# Fitting a minibinder to a DUF6894 protein

A lone tyrosine stood out in the binding site of the target, a DUF6894 domain-containing protein from an unclassified Mesorhizobium. It shared the site with two strand phenylalanines, an acidic loop and a helix of mixed hydrophobic and charged residues.

Target sequence: MPRFFFDFADAGATYPDTEGTELPNVEAAKAEAATALAEIVRDRSRDGIYRELVVTVRSEIGEILLQVVARFEIATVPANTAPAPGRT

Starting minibinder, 89 residues: MSEREETIERLEKAIKYYNKGMVEIAIQFMINLILDESVPYVLDESSMSPEDRKEFEEARNDPHKYFNSEQGKGQLKENAEKLLEYAKQ

The predicted pose of the binder on its target:
């Protein structure tokens, strides 16, 4: 089976996969990357703050085959009722 | 979902992705778990063996450093399984 590599990135920090995973084809690697990222997003939506999370699928020769991207943004309402919470 | 159920789910996902060989994904679940302020109470840190408590505190001190180290990666599954036992008590 071909081996695929699943790199993770969070806000510019990158974590290259050096182990790799044997999967039957690129469609299986895409499904694994999408599922993994969806589960991280769910996990982080409760306690985490992020703007962009990326899983990059690479081939054994290092070719980037696809990326799965999740973006999160809290948009501040521009009206005068958008409170800045009192903080110390 | 309760804080205990979420802790168990994070640990189970970390083990799942580790077993698949997606170690960098497994690390993210472990880091998110350790950063959660409820986890010391869910795991009942005071009930841990002295050796386990020391390791747990080391991970809590700098989770990114701990889990990205060669030791932290090599022990990830064993550590997650041990924490699962504490979470299920």
């Amino acid at each position: 089976m071909p081996r695929f590599f699943f790199d993770f990135a969070d806000a510019g920090a990158t974590y290259p996969d050096t182990e790799g995973t044997e999967l039957p084809n690129v469609e299986a690697a895409k499904a694994e990357a999408a599922t993994a990222l969806a589960e991280i997003v769910r996990d982080r939506s409760r306690d985490g703050i992020y703007r962009e999370l990326v899983v990059t699928v690479r081939s054994e020769i290092g070719e980037i085959l696809l990326q799965v991207v999740a973006r999160f943004e809290i948009a501040t309402v521009p009206a005068n009722t958008a409170p800045a919470p009192g903080r110390t | 979902m309760s804080e205990r159920e979420e802790t168990i789910e994070r640990l189970e996902k970390a083990i799942k992705y580790y077993n698949k060989g997606m170690v960098e994904i497994a690390i993210q679940f472990m880091i998110n778990l350790i950063l959660d302020e409820s986890v010391p109470y869910v795991l009942d840190e005071s009930s841990m063996s002295p050796e386990d408590r020391k390791e747990f505190e080391e991970a809590r001190n700098d989770p990114h450093k701990y889990f990205n180290s060669e030791q932290g990666k090599g022990q990830l599954k064993e550590n997650a399984e041990k924490l699962l036992e504490y979470a299920k008590q």

Every structure and binding outcome here was computed, and none came from measurement.

In the starting model, the binder's first helix faced charged residues of the target helix, including Glu39, Arg42 and Asp43. The following loop and second helix covered target Phe6, Phe8, Ala36 and Ile40, while the fifth helix reached target Tyr15. Each mutant was made from the best design so far, called the baseline.

## Mutant 1

The binder with Lys16 to Ala, Tyr17 to Glu and Lys20 to Asp was predicted to bind far less avidly than the baseline. In the first helix, the lysines had paired with target Glu39 and Glu32, and the tyrosine had rested against Ala36 and Glu39. No reliable binding mode emerged, plausibly because acids now faced acids, although no single substitution could be blamed.

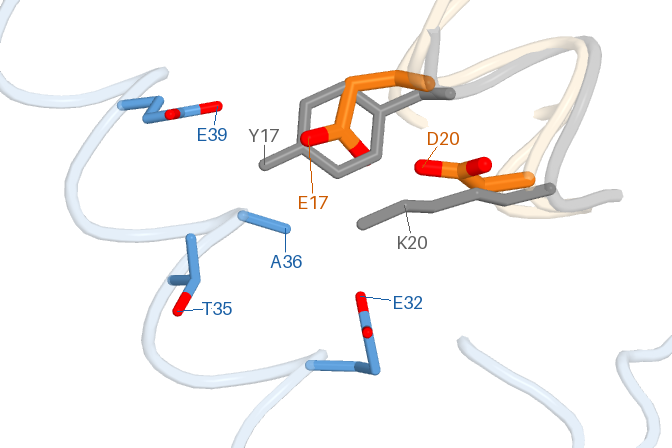
Tyr17 to Glu and Lys20 to Asp, overlaid on the earlier pose near target Glu32 and Glu39, with old side chains gray, new ones orange and target residues blue. In every panel, a dashed line is a polar contact in that particular model; some don't hold up in repeat predictions, and the text doesn't count them.

## Mutant 2

Asn32 to Asp, in the second helix, seemed favorable to predicted binding. The asparagine had hydrogen-bonded to target Asp43. The aspartate instead formed a salt bridge with target Arg44, which apparently outweighed the like charge of Asp43 nearby. Binder Ile27 and Gln28 also gained contact with target Tyr15. This mutant became the baseline.

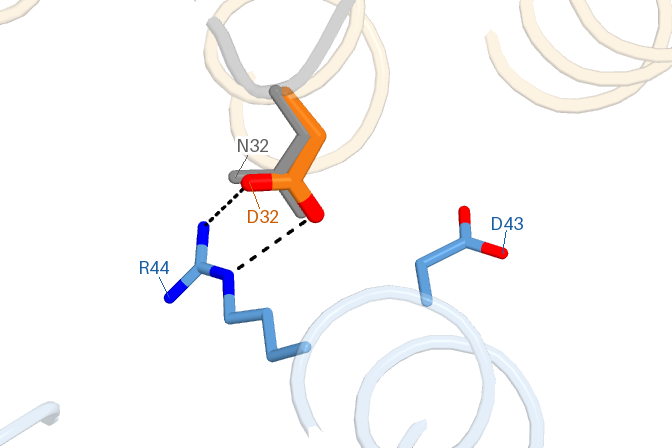
Asn32 to Asp beside target Asp43 and Arg44.

## Mutant 3

The calculation placed Met22 to Val far below the baseline. From the loop after the first helix, both side chains touched target Phe6 and Glu32, so the contacts did not readily explain so large a loss. The shorter, branched valine may have filled the space less well.

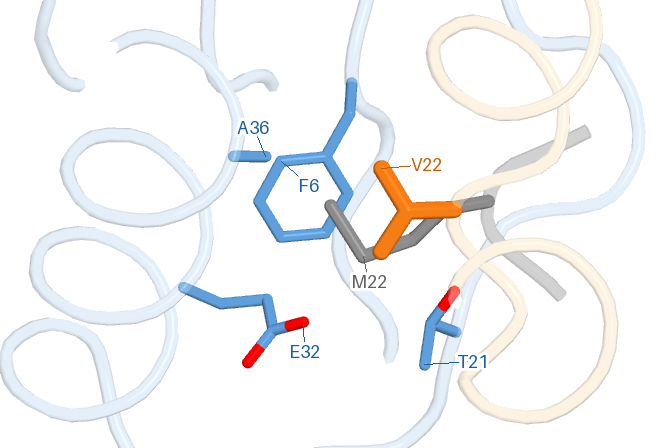
Met22 to Val near target Phe6 and Glu32.

## Mutant 4

When Tyr17 to Phe, Lys20 to Met and Glu24 to Phe were applied, predicted binding fell sharply. They removed the hydroxyl that bonded to target Glu39, the charge that paired with Glu32, and a second-helix acid lying against target Tyr15, Pro16 and Asp17. The mutant could not be placed with confidence, and the three effects remained inseparable.

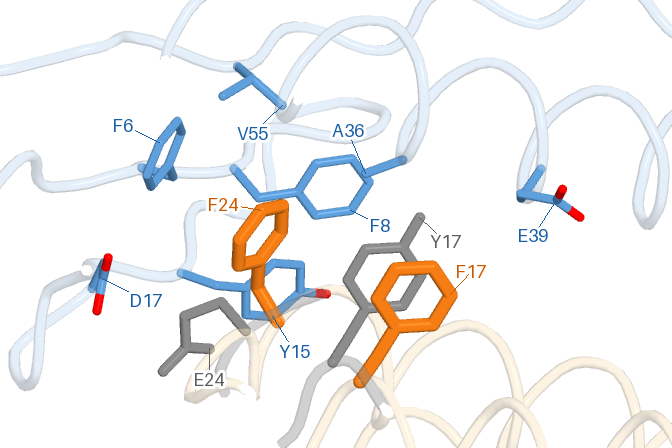
Glu24 to Phe and Tyr17 to Phe near target Tyr15, Asp17 and Glu39.

## Mutant 5

Ile25 to Tyr was flagged as lowering predicted affinity. The second-helix isoleucine had nestled among target Phe8, Ala36 and Ile40. Tyrosine kept these neighbors, reached Phe6 and Val55, and hydrogen-bonded to the Phe6 backbone. However, binder Lys16 and Tyr17 lost their polar links to target Glu39, suggesting that the larger ring disturbed the surrounding fit.

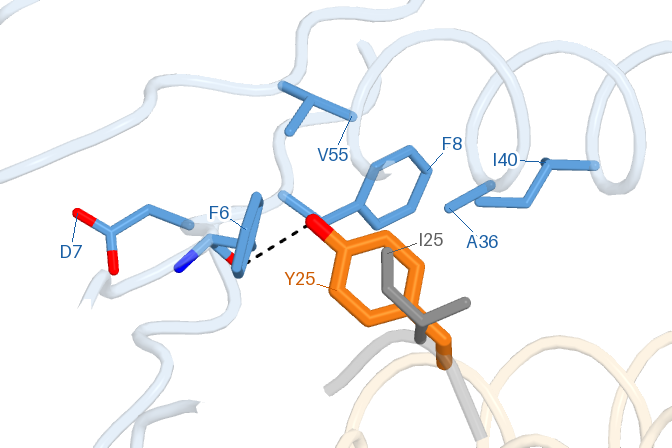
Ile25 to Tyr among target Phe6, Phe8, Ala36, Ile40 and Val55.

## Mutant 6

Ile25 to Glu amounted to a large predicted setback. No dependable complex was found. A carboxylate among target Phe8, Ala36 and Ile40 would probably have shed its surrounding water without gaining a compensating partner.

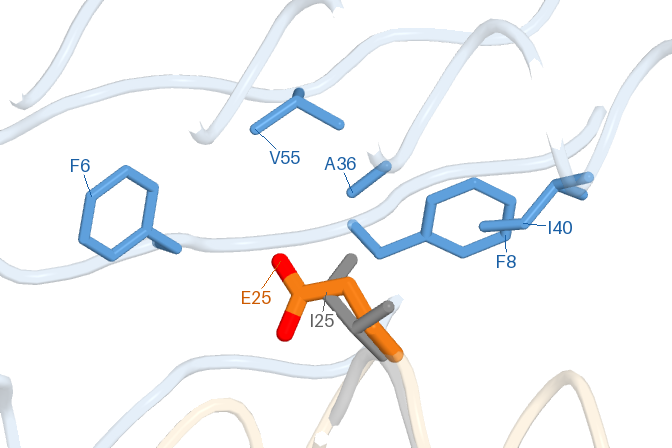
Ile25 to Glu, overlaid on the earlier pose near target Phe8, Ala36 and Ile40.

## Mutant 7

The binder with Gly21 to Gln, Met22 to Glu and Phe29 to Arg was expected to bind far less avidly than the baseline. Gly21 had only grazed the target loop, whereas Met22 had covered target Phe6 and Glu32, and Phe29 had covered Glu39 and Ile40. The mutant's placement was uncertain. Charges on hydrophobic surfaces or the loss of a flexible loop glycine could have contributed.

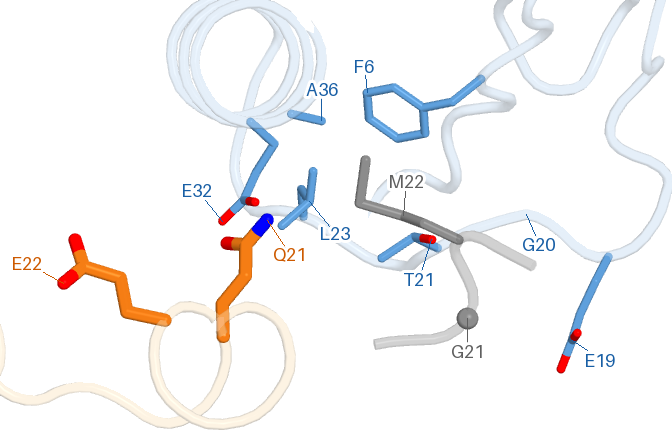
Met22 to Glu and Gly21 to Gln, overlaid on the earlier pose near target Phe6, Glu19 and Glu32.

## Mutant 8

Arg10 to His, in the first helix, seemed inconsequential for predicted binding. Arginine had formed a salt bridge with target Asp43 while lying near the like-charged Arg46. Histidine hydrogen-bonded to Asp43 instead, apparently a fair exchange. The baseline kept its arginine.

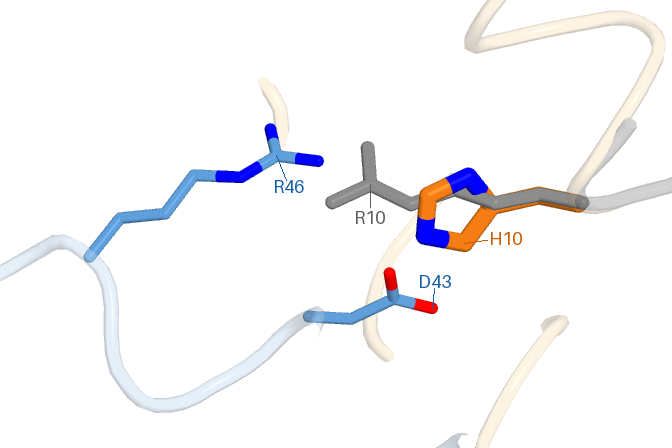
Arg10 to His beside target Asp43 and Arg46.

## Mutant 9

Modelling placed Gln28 to Lys below the baseline. This second-helix glutamine had touched target Phe8, Tyr15 and Ile40 and hydrogen-bonded to Arg44. Lysine retained the Phe8 contact and found a salt bridge with target Asp10, but brought positive charge close to Arg44. Repulsion and reduced packing probably outweighed the new pairing.

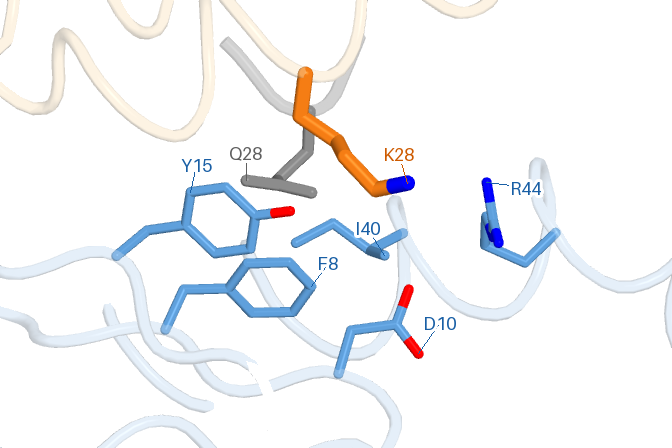
Gln28 to Lys near target Phe8, Asp10 and Arg44.

## Mutant 10

When Val23 to Glu was applied, predicted binding went down. At the start of the second helix, valine had merely brushed target Glu19, and glutamate made no persistent contact. The contacts left the loss unexplained, though repulsion from the acidic target loop was possible.

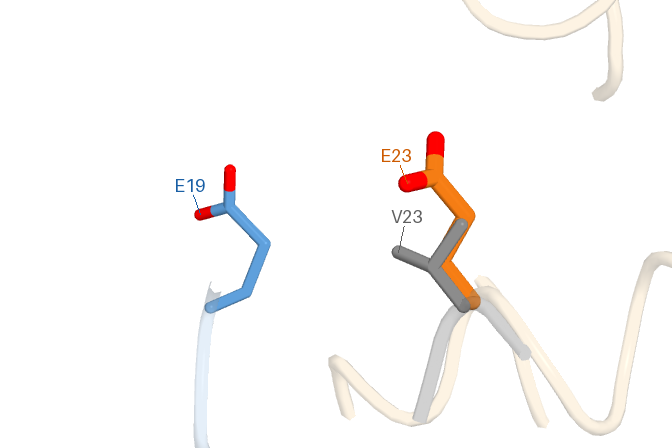
Val23 to Glu near target Glu19.

## Mutant 11

Ile25 to Val, Gln28 to Leu and His64 to Glu together registered a steep drop in computed affinity. Valine kept the isoleucine's partners, and the fifth-helix glutamate preserved a hydrogen bond to target Tyr15. Leucine lost contact with target Ile40 and Arg44, making it a plausible but unproven cause. Binder Ile27 and Ile31 also lost touch with target Tyr15.

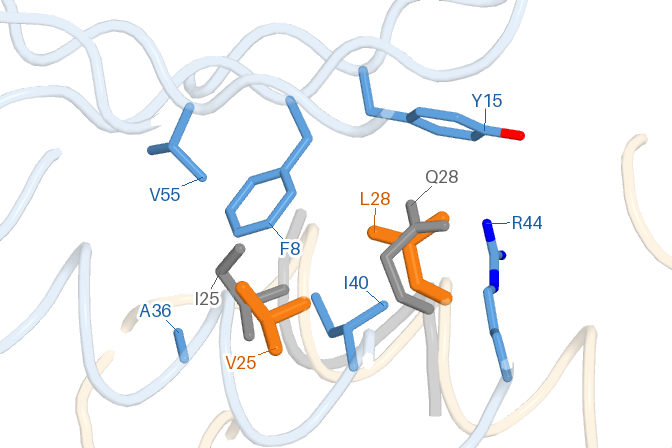
Gln28 to Leu and Ile25 to Val near target Phe8, Ile40 and Arg44.

## Mutant 12

Met22 to Phe was a major setback in the prediction. The ring retained target Phe6 and Glu32 and added Thr21, but binder Ile27, Gln28 and Ile31 all parted from target Tyr15. Together with the valine result, this suggested that the loop position suited a slender, flexible side chain.

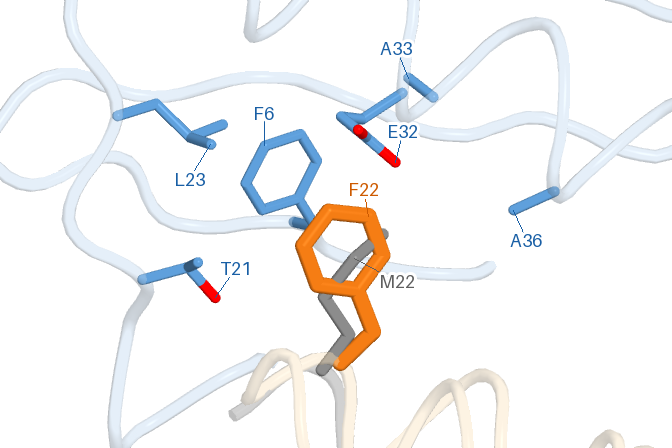
Met22 to Phe near target Phe6, Thr21 and Glu32.

## Mutant 13

The binder with Arg10 to Val was predicted to bind less avidly than the baseline. Valine scarcely reached target Asp43, and the salt bridge disappeared. Since histidine had been tolerated, a polar link to Asp43 probably mattered more than arginine itself.

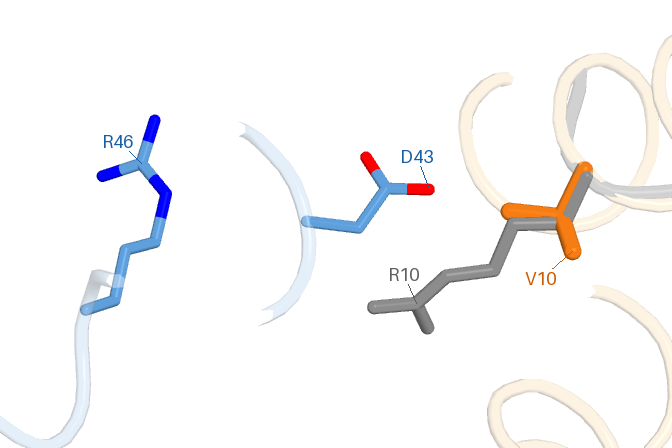
Arg10 to Val beside target Asp43 and Arg46.

## Mutant 14

Phe29 to Tyr, in the second helix, appeared unfavorable to modelled binding. Phenylalanine had lain against target Glu39 and Ile40. Tyrosine kept Ile40 and hydrogen-bonded to Asp43 and the Glu39 backbone, while binder Arg10 lost its salt bridge to Asp43. The hydroxyl may have displaced a more useful interaction.

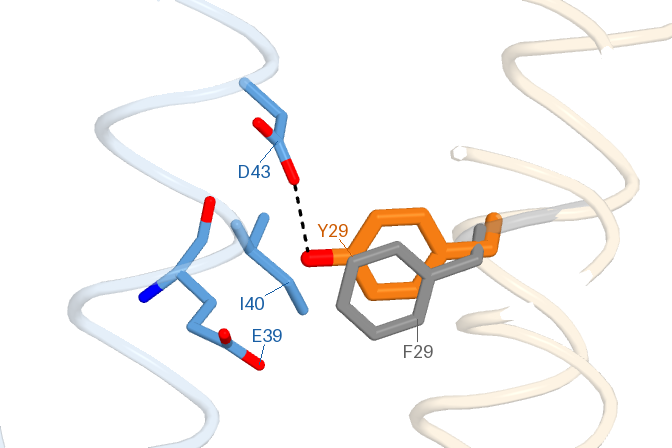
Phe29 to Tyr near target Glu39, Ile40 and Asp43.

## Mutant 15

The prediction ranked Tyr17 to Leu far below the baseline. The tyrosine had covered target Ala36 and Glu39 and hydrogen-bonded to the latter. With leucine, no convincing complex emerged, suggesting that a smaller aliphatic group could not replace the broad ring against the target helix.

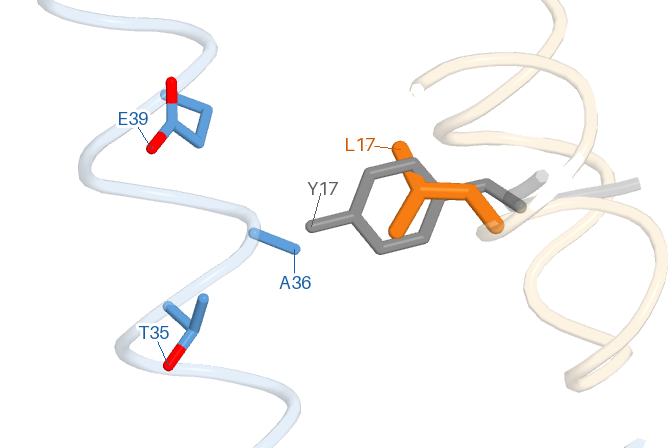
Tyr17 to Leu near target Thr35, Ala36 and Glu39.

## Mutant 16

When Lys20 to Arg, Glu24 to His and Phe29 to Met were applied, expected binding dropped greatly. The lysine had linked target Glu32 and the Thr21 backbone, the glutamate had lain along Tyr15, Pro16 and Asp17, and the phenylalanine had met Glu39 and Ile40. Without a trustworthy model of the new complex, the cause remained unresolved.

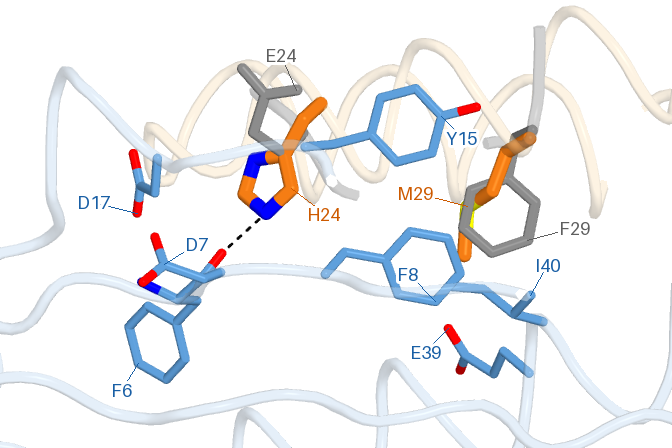
Glu24 to His and Phe29 to Met near target Tyr15, Asp17, Glu39 and Ile40.

## Mutant 17

Asn68 to Gln was flagged as raising predicted affinity. Both fifth-helix amides rested against target Tyr15, but glutamine also hydrogen-bonded to the backbone of target Thr14. Its extra methylene presumably supplied the reach. The substitution joined Asp32 in the baseline.

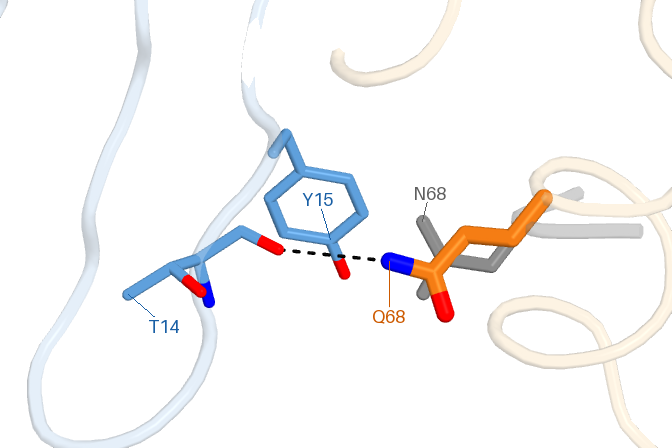
Asn68 to Gln beside target Thr14 and Tyr15.

## Mutant 18

Glu24 to Gln, Phe29 to Leu and His64 to Asn added up to a predicted improvement. Gln24 hydrogen-bonded to the backbone of target Pro16 and removed a negative charge beside Asp17. Leu29 maintained contact with target Glu39 and Ile40, while Asn64 leaned on target Tyr15 where histidine had hydrogen-bonded. Binder Lys16 and Tyr17 lost their polar links to Glu39, so those were evidently not essential. Relief of repulsion may have helped, but no substitution was tested alone. All three were retained.

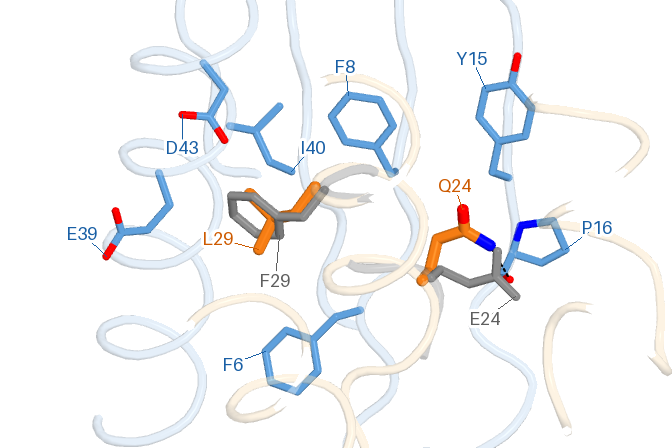
Glu24 to Gln and Phe29 to Leu near target Tyr15, Pro16, Glu39 and Ile40.

## The resulting design

Mutant 18 was the best overall, with predicted binding far stronger than at the start. It carried Glu24 to Gln, Phe29 to Leu, Asn32 to Asp, His64 to Asn and Asn68 to Gln.

Final sequence: MSEREETIERLEKAIKYYNKGMVQIAIQLMIDLILDESVPYVLDESSMSPEDRKEFEEARNDPNKYFQSEQGKGQLKENAEKLLEYAKQ

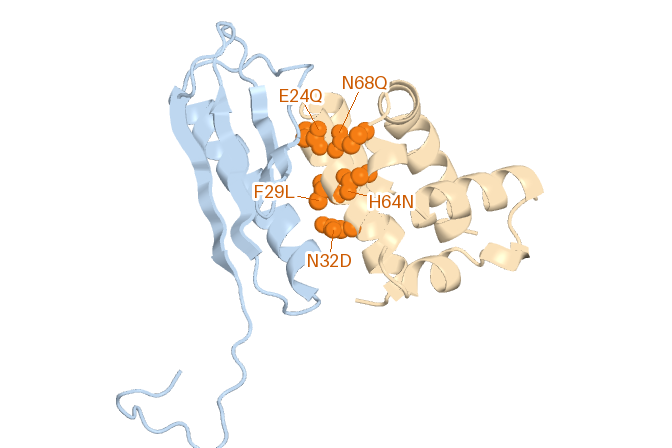
The final complex, with the target pale blue, the binder pale orange and side chains that differ from the start as orange spheres.

## What the target favored

The predictions favored a closely fitted core of binder residues: tyrosine at 17 against target Ala36 and Glu39, flexible methionine at 22 against Phe6, and isoleucine at 25 against Ala36 and Ile40. Position 29 suited a nonpolar side chain, either phenylalanine or, in the final combination, leucine.

Around this core, they favored aspartate at 32 and neutral glutamine at 28 for target Arg44, a hydrogen-bond donor at 10 for Asp43, and glutamine at 68 for the Thr14 backbone. Lysine at 20, glutamine at 24 and asparagine at 64 were supported only by combined substitutions.

The models disfavored acids at binder positions 23 and 25, lysine at 28, leucine at 17, and valine or phenylalanine at 22. Tyrosine at 25 or 29 added hydrogen bonds yet weakened predicted binding, so extra contacts alone were a poor guide to a better fit.